Side-chain recognition between a nanobody and a DUF4404 protein

The starting design was a 113-residue nanobody (VHH) with no reliably modelled position on its target, a DUF4404 domain-containing protein from a Chthoniobacterales bacterium, possibly represented here by a single domain. All structures and outcomes were computed, and none was tested experimentally.

Target: MRSIRRTEARSPTTMIEDRIEVIESTLVQAQNIPGDRKAELLKLVAELRSEVRKLAETHRDEASSIASFAEVSAHEVSRSQKNTQLAETALHGLHLSVQGLEESHPVIVGIVNRFATALSNMGL

Starting nanobody: EVQLVESGGGVVQPGGSLRLSCVASRIITDDDFMAWYRQTPGNQRDWLATIISRDLILYADSVKGRFTVSRDNAKNTVYLQMNSLRPEDTALYYCRDTDYDYWGQGTLVTVSS

Here is the predicted structure of the unmutated complex.
Amino acid sequence: MRSIRRTEARSPTTMIEDRIEVIESTLVQAQNIPGDRKAELLKLVAELRSEVRKLAETHRDEASSIASFAEVSAHEVSRSQKNTQLAETALHGLHLSVQGLEESHPVIVGIVNRFATALSNMGL
Amino acid sequence: EVQLVESGGGVVQPGGSLRLSCVASRIITDDDFMAWYRQTPGNQRDWLATIISRDLILYADSVKGRFTVSRDNAKNTVYLQMNSLRPEDTALYYCRDTDYDYWGQGTLVTVSS
């Protein structure tokens, strides 16, 4: 049974924020990530949250795709029984999610690429 | 330019305690990632702890349970409380502003029997 902790209606922006929150909690709870690496990843998540929120104002579908692939990527990289093919597929999707934004939104492209690289270095 | 000034280092006996301070020249908020490192001669800097947004603090296994990080935003200061000190804790201790990758000059802690 779920008691009311939050009564806000779900919106596209709230769904994106929910995904970012899941990414944060996934990385915080991961037992296979060294503490210094975990701090680095959480810093990139904070940057991602800020830039995805801004992108969502004008490019909602792109922002939603970025958040979705980032969430799956964090999950697949941090799980104890890794599926390498799923992790690689998720990271590839994350890279594709910023294709076409390189000239118009270079900051979020840079953050997404650094986040994907940092996740990839965790054991793929 | 951000300046970080560590202080509170000194000589202490094994089993003793010491509190280090890191004062920043910029406003520090709960959203700022601040970290502590230490270095012995001839070695790379070792990560000790990072204080993260929303009061999440990560510790290296070697210091977990002995060291505690806290912050006082009113003073733009981050603290490292070191308890149960051992001779291997002898090092130059650094504060790091991870947002801008700035480092202090360090404060020396010597734990001698």

Residues were numbered sequentially along each chain, without an antibody numbering scheme. Each mutant was built on the baseline, the best design up to that point, and superseded it only if predicted to bind better. All replacements were in the nanobody.

1. Predicted affinity following p.Phe33Leu increased relative to the starting design. The nanobody acquired a defined pose, with Leu33 of CDR1 resting against target Ala39, Glu40 and Lys43. Leucine plausibly suited the alanine methyl and the hydrocarbon stems of the charged residues, although there was no dependable phenylalanine pose for comparison. This mutant became the baseline.

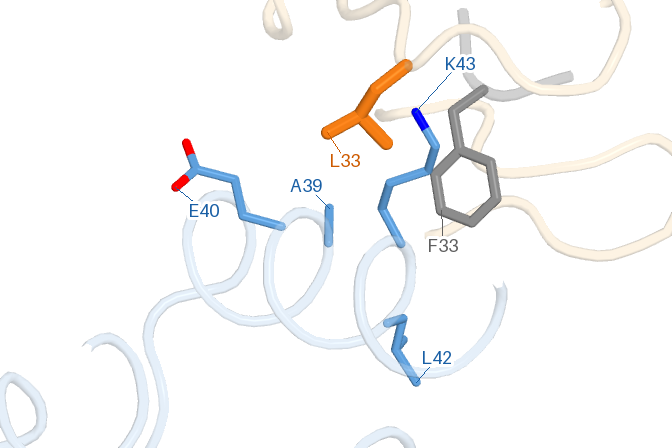
p.Phe33Leu, with the old side chain in gray, the new one in orange, and target Ala39, Glu40, Leu42 and Lys43 in blue. Throughout, dashed lines are the polar contacts of just the one model drawn; the text goes by what most predictions agree on, which may be fewer bonds.

2. For the p.Asp32Glu/p.Leu58Ser/p.Thr98Ile mutant, predicted binding deteriorated sharply, and the pose became uncertain. In the baseline, Leu58 of CDR2 lay against target Lys38, Ala39 and Leu42, Thr98 of CDR3 met Glu40, and Asp32 of CDR1 had no consistent partner. A small, polar serine may have left the Leu42 patch uncovered, but its effect was not isolated.

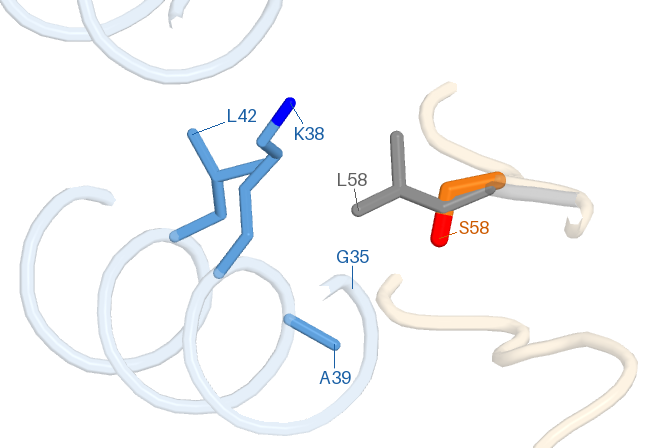
p.Leu58Ser, overlaid on the baseline pose, beside target Gly35, Lys38, Ala39 and Leu42.

3. With p.Asp31Ser/p.Leu58Tyr/p.Asp99Gly, binding was expected to be much poorer. Target Lys43 had formed a backbone hydrogen bond with Asp31 of CDR1 and a salt bridge with Asp99 of CDR3. Glycine removed the charge needed for that bridge, while tyrosine brought a bulky ring to the Leu58 site. Either could have contributed, and the model found no settled pose.

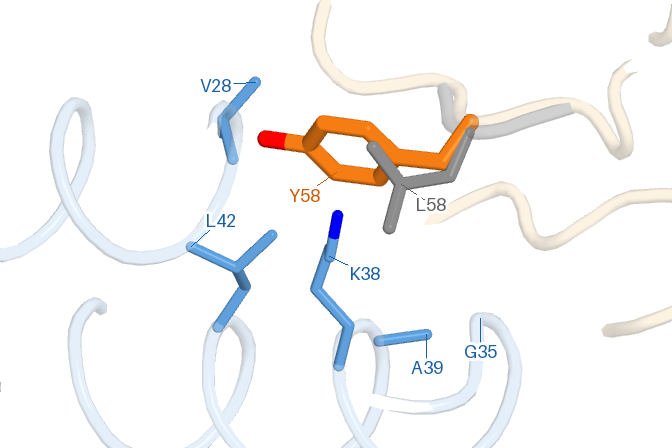
p.Leu58Tyr, overlaid on the baseline pose, near target Val28, Lys38, Ala39 and Leu42.

4. Computed affinity after p.Leu33Ser/p.Leu58Tyr/p.Thr98Asn fell far below the baseline, and the nanobody could no longer be placed reliably. Both leucines had touched target Ala39, and Thr98 had touched Glu40. Making all these positions more polar presumably weakened the nonpolar packing, though the blame could not be apportioned.

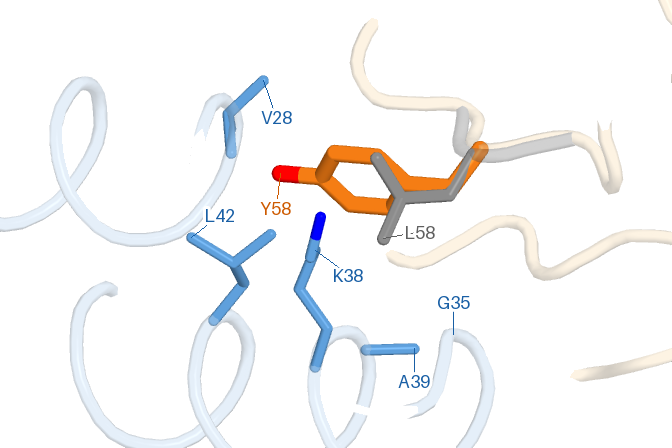
p.Leu58Tyr from this mutant, overlaid on the baseline pose, with target Gly35, Lys38, Ala39 and Leu42.

5. For p.Leu33Gly/p.Asp55Ser/p.Asp99His, modelled binding worsened greatly, with no dependable pose. Glycine eliminated the side chain that had covered target Ala39, Glu40 and Lys43, and histidine lacked the negative charge that had paired with Lys43. Asp55 of CDR2 had made no lasting contact, so the other replacements were the likelier causes.

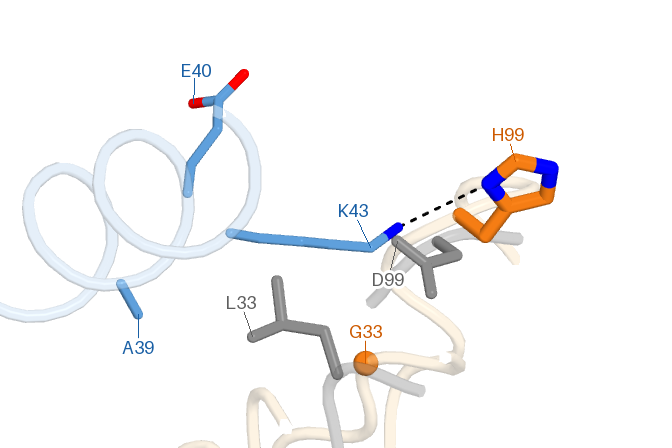
p.Leu33Gly and p.Asp99His beside target Ala39, Glu40 and Lys43.

6. When p.Ile28Asp was made, binding was predicted to be comparable. Neither side chain engaged the target consistently from this CDR1 position, which probably explained why exchanging a hydrocarbon for a charge mattered so little. The baseline kept Ile28.

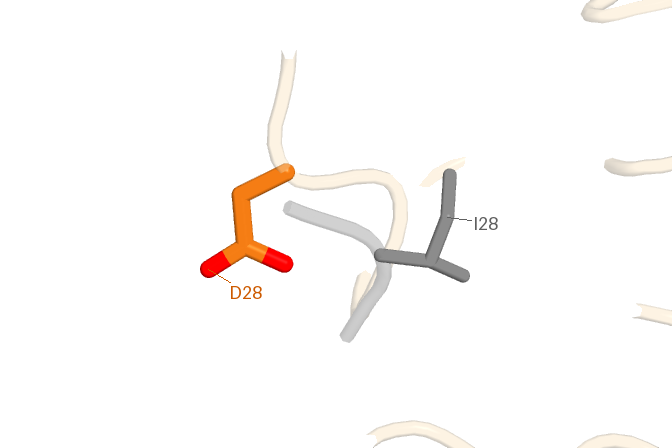
p.Ile28Asp, with the old nanobody overlaid on the new pose and no target residue close enough to draw.

7. Predicted affinity following p.Leu56His decreased steeply against the baseline. Leu56 of CDR2 had rested on target Glu24 and Leu42, whereas the mutant had no well-defined pose. Leucine against leucine is a favorable hydrophobic pairing, which a polar imidazole probably could not reproduce, even with a glutamate nearby.

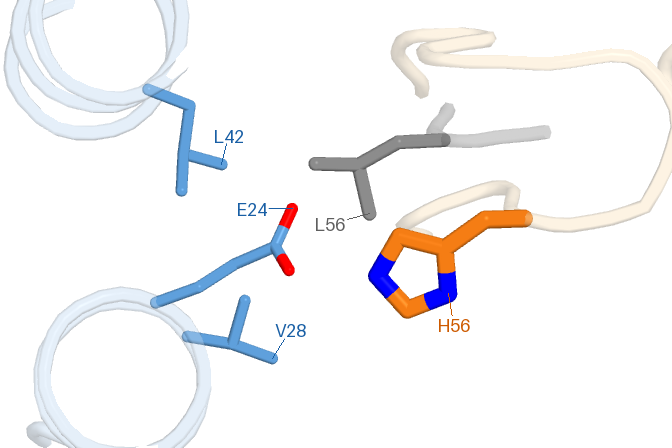
p.Leu56His near target Glu24, Val28 and Leu42.

8. For the p.Thr50Ile/p.Asp55Ile/p.Thr98Gln mutant, computed binding deteriorated markedly, and the pose was lost. Thr50 of CDR2 had adjoined target Ala39 and Thr98 had adjoined Glu40, while Asp55 had no regular partner. Isoleucine may have fitted badly beside Ala39, but the contacts did not single out a cause.

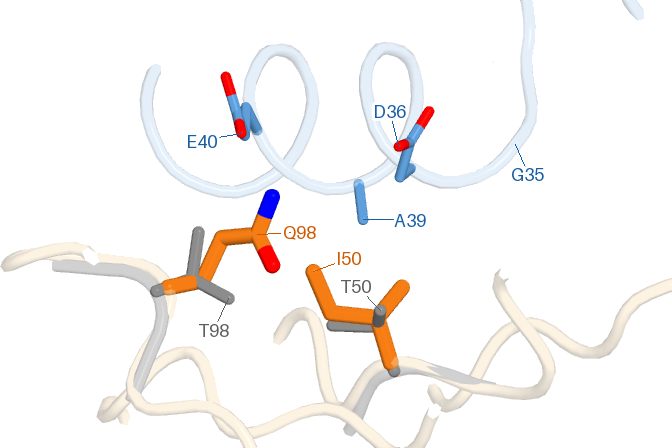
p.Thr98Gln and p.Thr50Ile, overlaid on the baseline pose, with target Gly35, Asp36, Ala39 and Glu40.

9. With p.Thr50Asn/p.Ile52Val/p.Thr98Met, binding was expected to be better. Asn50 preserved the contact with target Ala39, and Val52 of CDR2, like the slightly larger isoleucine, met Ala39, Leu42 and Lys43. Met98 kept Glu40 and also reached Asp36. Its long, flexible side chain may have helped, although the gain belonged to the combination. All three replacements entered the baseline.

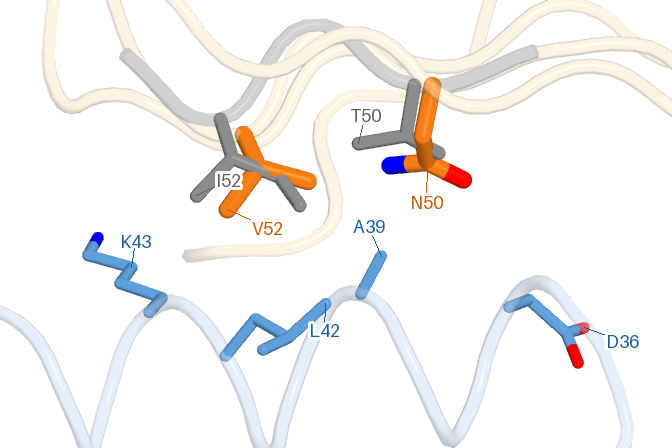
p.Ile52Val and p.Thr50Asn facing target Asp36, Ala39, Leu42 and Lys43.

10. Modelled affinity after p.Asp32Ser/p.Leu58Phe/p.Asp99Gln dropped far below the new baseline. Phe58 kept the leucine's partners and added target Val28 and Gly35, but Ser32 lost a glancing contact with Lys43, and Gln99 lost the salt bridge to it. The pose shifted. Nanobody Leu33 left Ala39 and Glu40 and gained Leu42, and framework Tyr37 lost its hydrogen bond to Asp36. Framework Trp47 reached Ala39, and Asp31 formed a salt bridge with target Arg53. The new contacts apparently did not compensate for the disturbed arrangement.

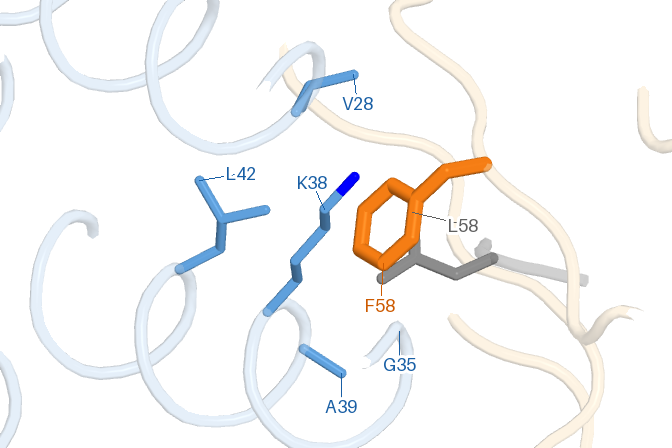
p.Leu58Phe with target Val28, Gly35, Lys38, Ala39 and Leu42.

11. For p.Leu56Ser, predicted binding deteriorated severely, leaving the pose unresolved. Leu56 had covered target Leu42, a task for which serine was probably too short and polar. Together with the histidine mutant, this suggested a need for a nonpolar side chain here.

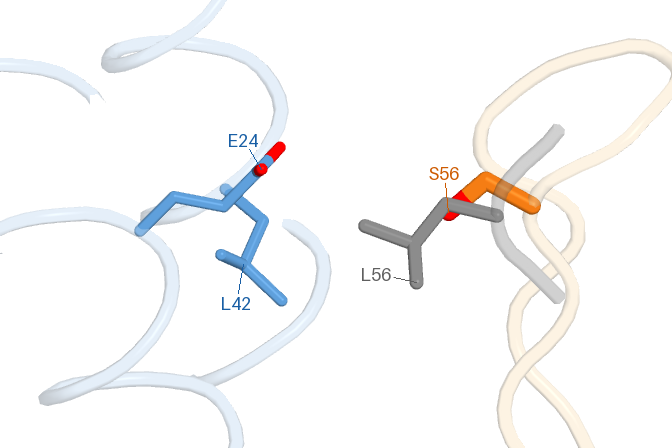
p.Leu56Ser, overlaid on the baseline pose, near target Glu24 and Leu42.

12. When p.Asp32Ser/p.Leu33Ile/p.Val52Gly was introduced, binding was expected to be far poorer, and no reliable pose emerged. Asp32 had only grazed target Lys43, but Leu33 and Val52 had both pressed against Ala39 and Lys43. Glycine could have opened a cavity and isoleucine altered the neighboring fit, though these effects were not separated.

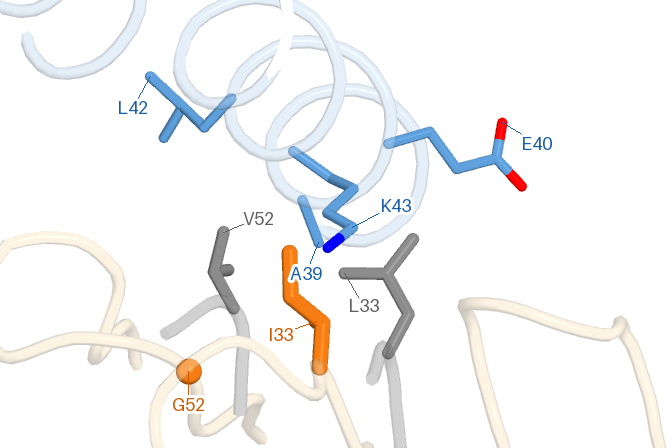
p.Leu33Ile and p.Val52Gly beside target Ala39, Glu40, Leu42 and Lys43.

13. Computed affinity following p.Met98Leu decreased greatly relative to the baseline. Met98 had lain along target Asp36 and Glu40, while the mutant could not be positioned with confidence. Leucine's forked end may have fitted worse than methionine's slender chain. Since threonine had also supported a pose, length alone did not explain the result.

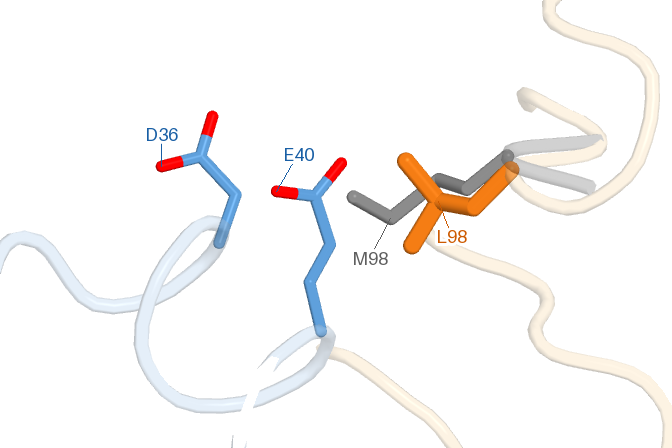
p.Met98Leu, overlaid on the baseline pose, with target Asp36 and Glu40.

14. For the p.Leu33Val mutant, modelled binding worsened drastically, and the pose became indeterminate. Valine is shorter than leucine and branches next to the backbone, so it probably could not span target Ala39, Glu40 and Lys43 in the same way. Hydrophobicity alone appeared insufficient.

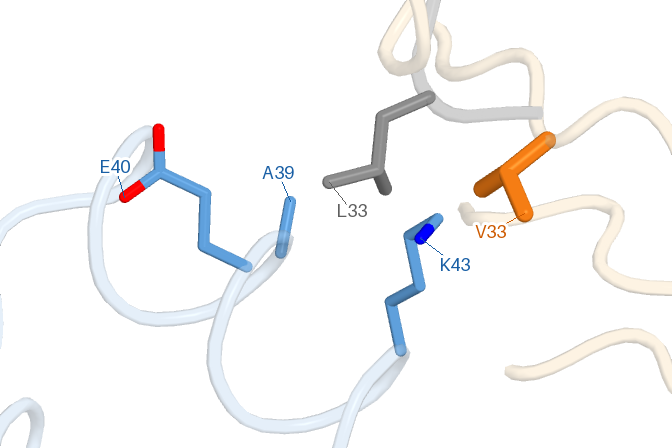
p.Leu33Val facing target Ala39, Glu40 and Lys43.

15. With p.Ile28Asp/p.Leu33Phe/p.Ser53Thr, binding was predicted to be better. Phe33 took over the leucine's contacts with target Ala39, Glu40 and Lys43. Thr53 of CDR2 brushed Ala46, where serine had made no consistent contact, and position 28 remained uninvolved. Met98 lost Asp36, and the salt bridge from Asp99 to Lys43 disappeared, so the contacts did not readily explain the gain. The return of the original phenylalanine suggested that its value depended on the surrounding residues. This mutant became the baseline.

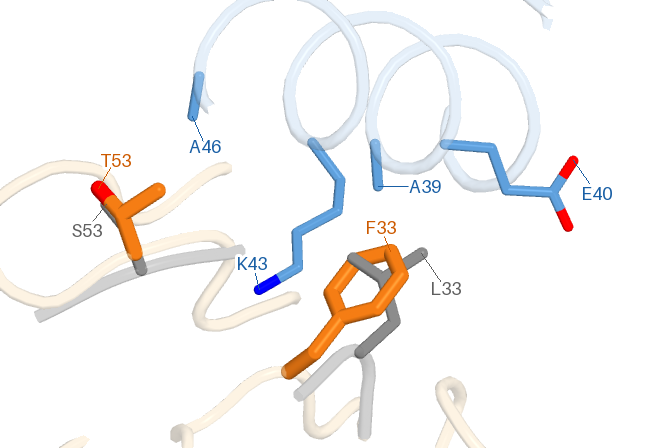
p.Leu33Phe and p.Ser53Thr with target Ala39, Glu40, Lys43 and Ala46.

16. Predicted affinity following p.Val52Trp fell far below that baseline, and no trustworthy pose remained. Val52 had sat among target Ala39, Leu42 and Lys43. A site that accepted valine and isoleucine probably lacked room for an indole ring.

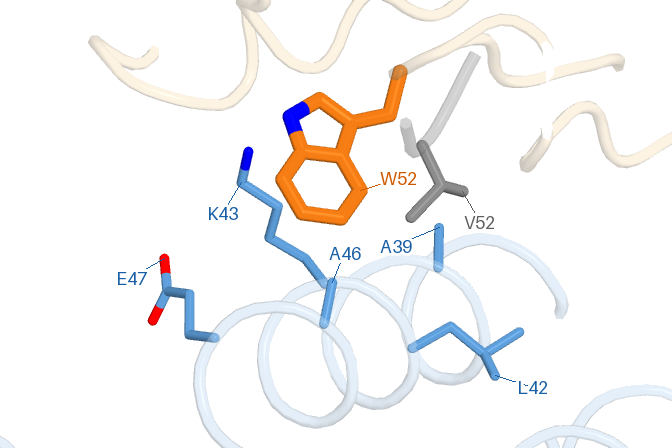
p.Val52Trp, overlaid on the baseline pose, among target Ala39, Leu42, Lys43, Ala46 and Glu47.

The best design was mutant 15, which differed from the start by p.Ile28Asp/p.Thr50Asn/p.Ile52Val/p.Ser53Thr/p.Thr98Met. It had a confidently modelled interface and was predicted to bind far better than the starting nanobody.

Final nanobody: EVQLVESGGGVVQPGGSLRLSCVASRIDTDDDFMAWYRQTPGNQRDWLANIVTRDLILYADSVKGRFTVSRDNAKNTVYLQMNSLRPEDTALYYCRDMDYDYWGQGTLVTVSS

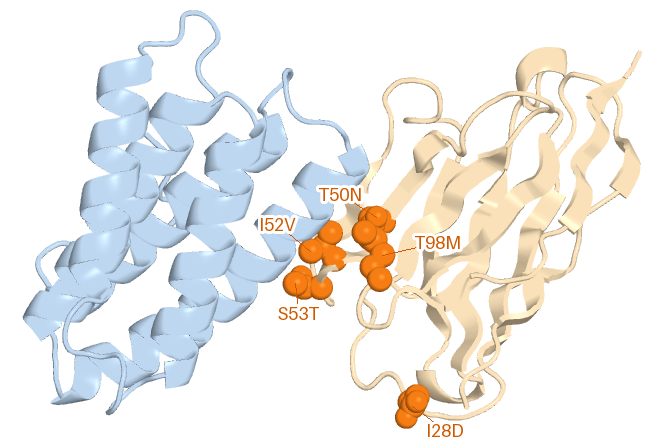
The final complex, with the target in pale blue, the nanobody in pale orange, and side chains that differ from the start as orange spheres.

The predictions favored close, largely nonpolar coverage of the target's helical surface from Gly35 to Lys43, centered on Ala39 and Leu42. In the nanobody, this meant leucine or, in the final context, phenylalanine at 33, a compact aliphatic residue at 52, and leucines at 56 and 58 against target Leu42. Asn50 beside Ala39 and Met98 along Glu40 belonged to the preferred combination. From the framework, Tyr37 supplied a hydrogen bond to target Asp36, and Trp47 lay over Gly35 and Asp36. Position 28 tolerated a charge, and the salt bridge from Asp99 was dispensable in the final design, although every mutant replacing that residue fared badly.

The clearest choices to avoid, each modelled alone, were valine at 33, tryptophan at 52, histidine or serine at 56, and leucine at 98. Serine or an aromatic ring at 58, and glycine, serine or isoleucine at 33, were disfavored only as parts of combinations. Overall, the predictions favored side chains matched in shape to their sites over added bulk or additional contacts.